Engineer: The target is a DUF4440 domain-containing protein from a Flavobacteriaceae bacterium.

Target sequence: MTNYKLLFFLLFTFLVSGQTKISLNDSISIIKVLKFQEEAWNAGNINKFMEGYLKSDKIVFTGSNGSIYGWEETKKRYLRKYSNRTLMGNLKFKIINFQKLSENLIQMQGSFYLKRKIDDSKGFFSLIWKQEKEKWFIISDHTSVSK

Starting binder sequence: DDDDIELDDDDVASLSAKELMIVIEMLFDDDDDDEETQEDKAEIRAAVENGDPDKDDLRRLFRLAQ

Here is the predicted structure of the unmutated complex.
């Protein structure tokens, strides 16, 4: 039974990413951006946190209330939902996997944990990263909060 | 499997201990690890902290991260 689930998982990931493997350099670059975002958040700096996203009116953030389009609207959403240090809490990211979609597009699955005095918040995200001039930026963010 | 992640000498030489510790922090999920997995992760952490991880250590790092 365990071999079966592992085999099925491996087959699925192989089929999805069947053209190319993610390079070590690309994975490290993206991990460093995510770490920078984690540090910026924990310093209370949403402006720096937003540097992980491509400054474009075409990026998308999707949460429980639907989709928001554009870098500025995404920033406003973070500022409204996380208006003080108590609500921001202490953020920890974990990465589950990477899937290369094209030469300059990578999908990432991960989880977040916010430790807060009032309560903890946790959930999962799916990100699409786009490489622009040798730097990686988030262009699509779907985040679900666990109940 | 040798094909999971392609590592060349330039990739290995370019990685700092700080970068590898960030990778470990973000990719390792220690919840529900059995004792053998805990020992494997401890060995990789030690190799990175000592500044002497080889290609097999790095391959195992990314395998355990999945």
């Amino acid at each position: 039974m365990t071999n079966y689930k592992l085999l099925f998982f491996l087959l699925f990931t192989f089929l999805v990413s069947g053209q190319t493997k993610i390079s070590l350099n690309d994975s490290i670059s993206i991990i460093k951006v995510l770490k920078f975002q984690e540090e910026a958040w924990n310093a209370g700096n949403i402006n720096k946190f937003m540097e992980g996203y491509l400054k474009s009116d075409k990026i998308v953030f999707t949460g429980s209330n639907g989709s928001i389009y554009g870098w500025e609207e995404t920033k406003k959403r973070y500022l409204r939902k996380y208006s003080n240090r108590t609500l921001m809490g202490n953020l920890k990211f974990k990465i589950i996997n990477f899937q290369k979609l094209s030469e300059n597009l990578i999908q990432m699955q991960g989880s977040f944990y916010l430790k807060r005095k009032i309560d903890d918040s946790k959930g999962f995200f799916s990100l699409i990263w786009k490489q622009e001039k040798e730097k990686w930026f988030i262009i699509s963010d779907h985040t679900s909060v666990s109940k | 499997d040798d094909d999971d992640i392609e590592l060349d000498d330039d990739d290995v030489a370019s990685l700092s201990a700080k970068e590898l510790m960030i990778v470990i922090e973000m990719l390792f999920d220690d919840d529900d690890d059995d004792e053998e997995t805990q020992e494997d992760k401890a060995e990789i952490r030690a190799a990175v902290e000592n500044g002497d991880p080889d290609k097999d250590d790095l391959r195992r790092l990314f395998r355990l991260a999945q």

Analyst: All structures and binding outcomes here are computed rather than measured.

Engineer: Would E25W/M26Y make the binder better?

Analyst: Probably not; it looks far worse, with no reliable pose. In the parent, our best design so far, binder E25 forms salt bridges with target K35 and K92. Binder M26 rests against target I31, L34, K35 and F93, and its backbone hydrogen-bonds to target I95. Lost charge pairing or crowding by the rings could be responsible.

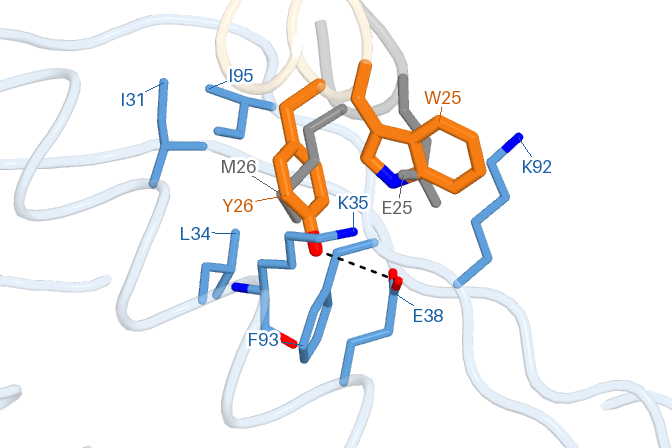
E25W/M26Y near target I31, L34, K35 and K92, with old side chains gray, new ones orange and target residues blue. Only one of the repeated predictions is pictured each time, with dashes for its possible hydrogen bonds; the text follows the consensus of the predictions, so the two can differ.

Engineer: Is E19F/E25F/M26E worse at binding than the parent?

Analyst: Yes, it is predicted to be far worse and has no dependable placement. The phenylalanines remove the acids that pair with target K32, K35 and K92, while M26E puts a charge against a largely hydrophobic patch. Any of these could hurt.

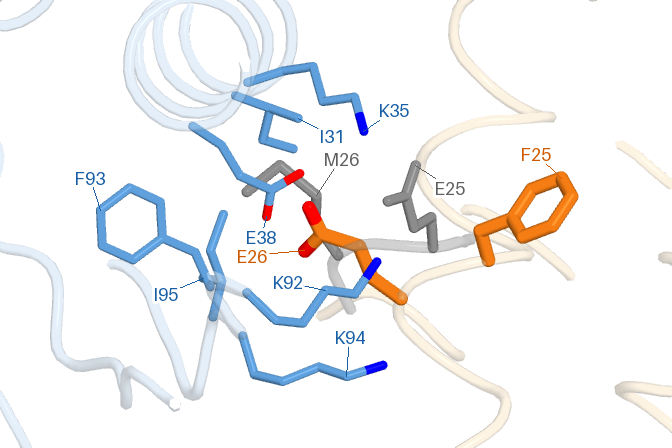
E25F and M26E, overlaid on the parent's pose, near target I31, K35, K92 and F93.

Engineer: Does M26L/L27N make the association less stable?

Analyst: Yes, much less stable in the prediction, and the pose becomes uncertain. Binder L27 lies against target I31 and I95, nonpolar partners that should suit asparagine poorly. Leucine at 26 stays hydrophobic but branches where methionine is slender, so it may contribute too.

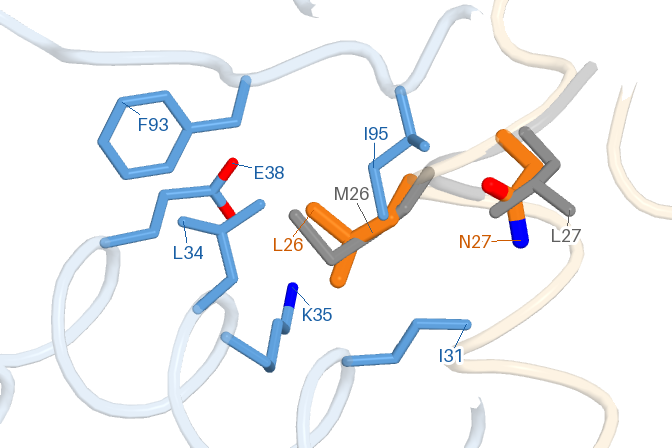
M26L/L27N beside target I31, L34, F93 and I95.

Engineer: Does D3E/D4L/E6D represent an improvement in binding?

Analyst: Yes, a predicted improvement, so it becomes the parent. In the binder's N-terminal loop, position 3 goes from grazing target K21 to grazing F98, position 4 loses its faint touch on K21, and position 6 still has no lasting contact. The pose shifts: binder E19 gains packing against target I28 and K32, while binder V23 and F62 lose target I31 and L24, respectively. The mutated residues' own contacts don't explain the gain.

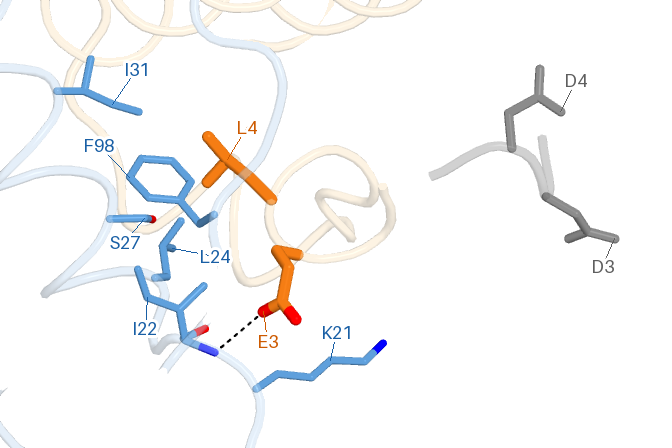
D3E and D4L, with the old binder overlaid on the new pose, near target K21, I22 and F98.

Engineer: Is binding diminished in the E3W/D11V variant?

Analyst: Yes, the prediction has it diminished, and the parent stays. Binder W3 settles against target N97, and V11, in the first helix, meets target L24 as the aspartate did. Both positions trade an acid for a hydrophobic group, but the contacts offer no clear cause.

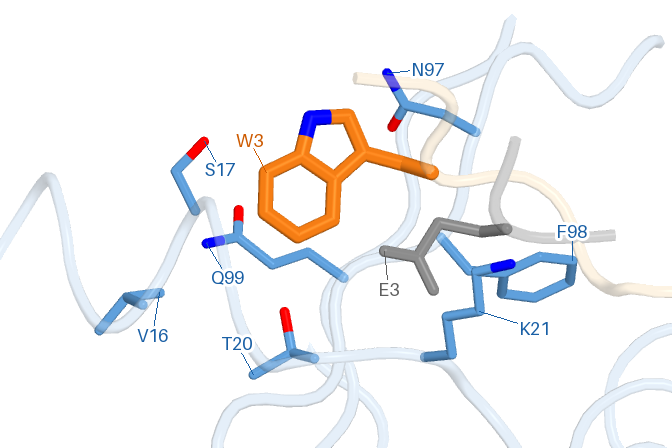
E3W near target K21, N97 and F98.

Engineer: Should L7N/L27A/F28M bind worse than the parent?

Analyst: Yes, far worse by prediction, with no trustworthy pose. Binder L7 only brushes target L24, and F28 hydrogen-bonds to target K94 through the backbone. I suspect L27A most, since alanine would struggle to reach target I31 and I95, but it isn't isolated.

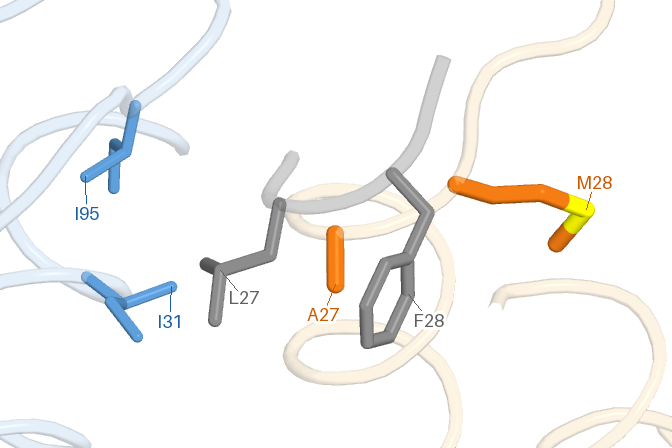
L27A and F28M, overlaid on the parent's pose, near target I31 and I95.

Engineer: Would E19S/L27I/D29N make the binder better?

Analyst: Probably not; it looks much worse and finds no convincing pose. Serine gives up binder E19's salt bridge to target K32, and D29N neutralizes an acid grazing target K94. Isoleucine at 27 remains hydrophobic, but branching near the backbone may fit this helix end less well.

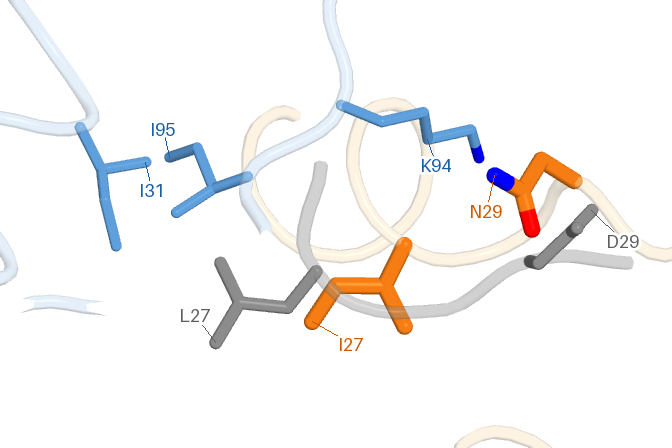
L27I and D29N, overlaid on the parent's pose, near target I31, K94 and I95.

Engineer: Is E19W/L27D/F28V worse at binding than the parent?

Analyst: Yes, far worse as modelled, and its placement is unreliable. Tryptophan cannot form the salt bridge with target K32, and aspartate brings charge to where leucine meets target I31 and I95. Valine might also disturb the backbone bond to target K94.

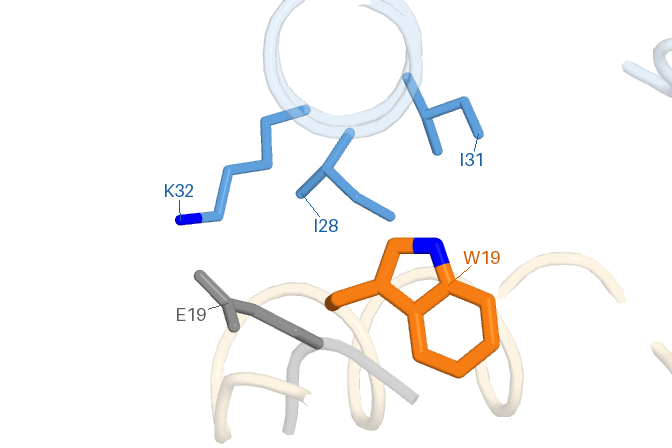
E19W, overlaid on the parent's pose, near target I28, I31 and K32.

Engineer: Does D11G/L15I/E25D make the association less stable?

Analyst: Yes, it is expected to be far less stable, with no well-defined pose. Glycine removes a side chain touching target L24 and may loosen the first helix. L15I reshapes a contact with target L24 and I28. E25D keeps the charge but may fall short of target K35.

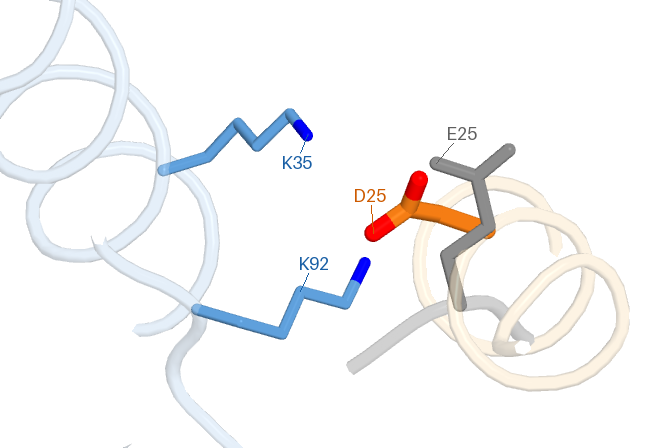
E25D, overlaid on the parent's pose, near target K35 and K92.

Engineer: Does E3D/L7V/D11E improve binding?

Analyst: Yes, the computed binding improves, and this is the new parent. Binder E11 keeps target L24 and adds packing and a hydrogen bond with target N25, plausibly through its longer reach. Binder D3 brushes target K21 again, and V7 has no persistent contact.

The pose also moves. Binder L4 and D6 form backbone hydrogen bonds with target I22, and binder I5 meets target L24, though binder E19 loses target I28. A better-anchored loop may share the credit.

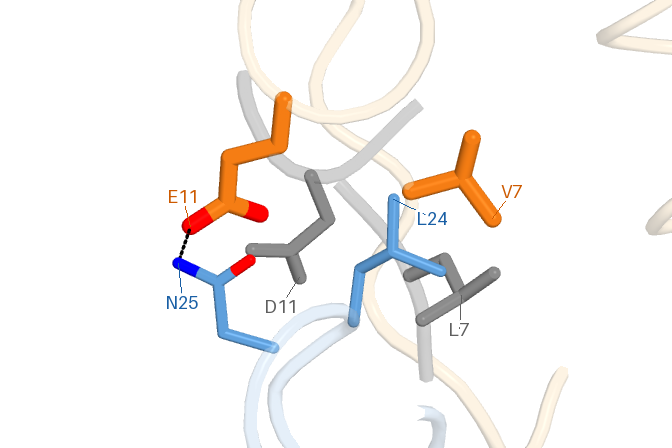
D11E and L7V, with the old binder overlaid on the new pose, beside target L24 and N25.

Engineer: Is binding diminished with L4F/E19K?

Analyst: Yes, it is predicted to weaken. Binder F4 retains the backbone bond to target I22 and adds contact with target N97. However, E19K replaces the salt bridge to target K32 with two neighboring positive charges, making repulsion the likelier cause.

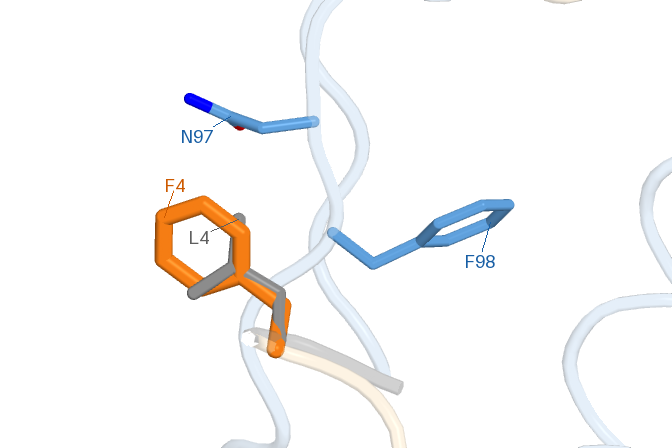
L4F near target N97 and F98.

Engineer: Should D8E/E25Q bind worse than the parent?

Analyst: Yes, the prediction is far worse. Binder position 8 loses only a glancing contact with target L24. Binder Q25 keeps the backbone bond to target K94, but one hydrogen bond to K35 replaces the salt bridges to target K35 and K92. That suggests the negative charge is valuable, even with target E38 nearby.

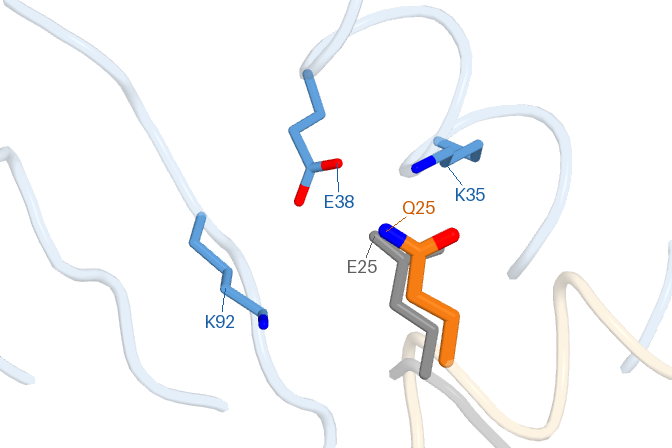
E25Q among target K35, E38 and K92.

Engineer: Would L15T/E19D make the binder better?

Analyst: Probably, yes; it scores as an improvement in the prediction and becomes the parent. Binder T15, in a loop, lets go of target L24 but keeps I28. Binder D19 preserves the salt bridge with target K32 and regains packing against target I28. The smaller pair may fit more closely, though neither can be credited alone.

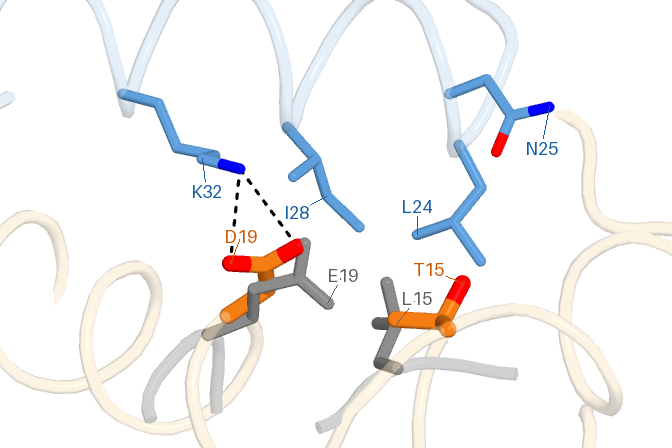
L15T/E19D near target L24, I28 and K32.

Engineer: Is E11N/M26S/L27I worse at binding than the parent?

Analyst: Yes, it is modelled as far worse, without a credible pose. Serine offers little to replace binder M26's packing against target I31, L34 and K35. L27I reshapes the neighboring contact, and the shorter N11 may miss the hydrogen bonds to target N25.

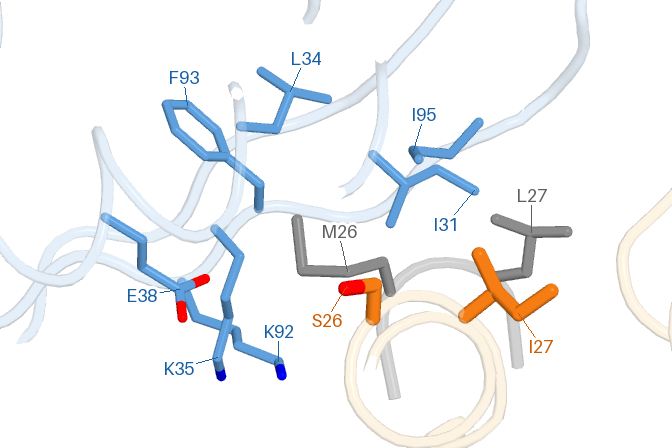
M26S and L27I near target I31, L34, K35 and I95.

Engineer: Does F28H/F62A make the association less stable?

Analyst: Yes, predicted stability falls sharply. Binder H28 now lies against target K94 and I96, with a backbone bond to I95, and binder V23 gains target I28. But alanine at 62, in the fourth helix, loses phenylalanine's contacts with target L24 and S27, and binder L27 slips off target I31. The lost hydrophobic packing probably outweighs the gains.

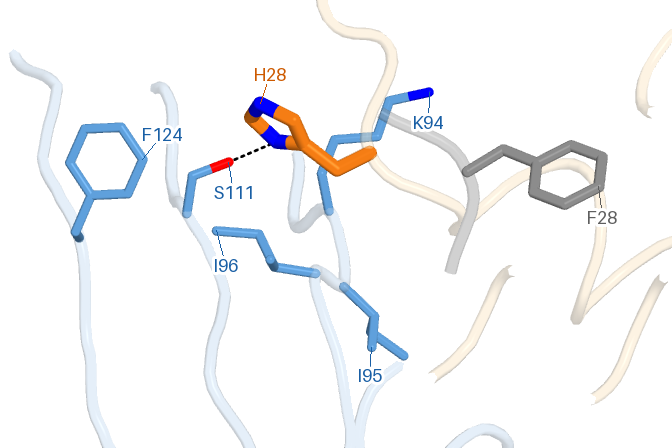
F28H, with the old binder overlaid on the new pose, near target K94, I95 and I96.

Engineer: Does V23A/F28W represent an improvement in binding?

Analyst: Yes, an expected improvement, and both mutations are kept. Binder A23 only skims target I28 and I31, where valine sat against I31. Binder W28 keeps the same backbone bond to target K94. Alanine may favor the helix, but the contacts leave the gain unexplained.

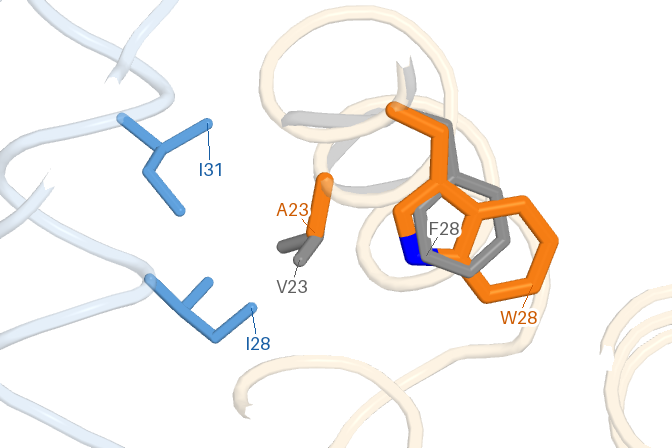
V23A/F28W with target I28 and I31.

Engineer: Which design is best overall?

Analyst: That last variant, which has a confidently modelled interface and is predicted to bind far better than the start. It carries D4L/E6D/L7V/D11E/L15T/E19D/V23A/F28W.

Final binder sequence: DDDLIDVDDDEVASTSAKDLMIAIEMLWDDDDDDEETQEDKAEIRAAVENGDPDKDDLRRLFRLAQ

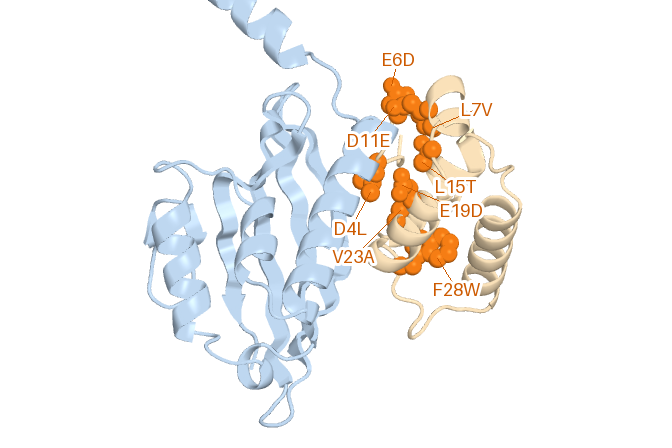
The final complex, with the target pale blue, the binder pale orange and side chains that differ from the start as orange spheres.

Engineer: What does this target want from a binder?

Analyst: The predictions favor a hydrophobic center flanked by acids. Binder M26 and L27 cover target I31, L34 and I95, while backbone hydrogen bonds from binder 25, 26 and 28 engage the target strand at K94 and I95. Binder 25 appears to need glutamate for target K35 and K92, and either acid serves at 19 opposite target K32.

Around target L24, the favored design has an aromatic F62, supported by binder I5, V7 and L58. Binder E11 hydrogen-bonds to target N25, and the D6 backbone pairs with target I22 and L24. Smaller residues are accommodated at binder 15 and 23, as is tryptophan at 28.

The predictions argue against removing or reversing the charges at 19 and 25, or trimming F62. Every variant altering binder 25, 26 or 27 fares far worse, even with conservative replacements. All these mutations come in combinations, so each position's preference remains an inference.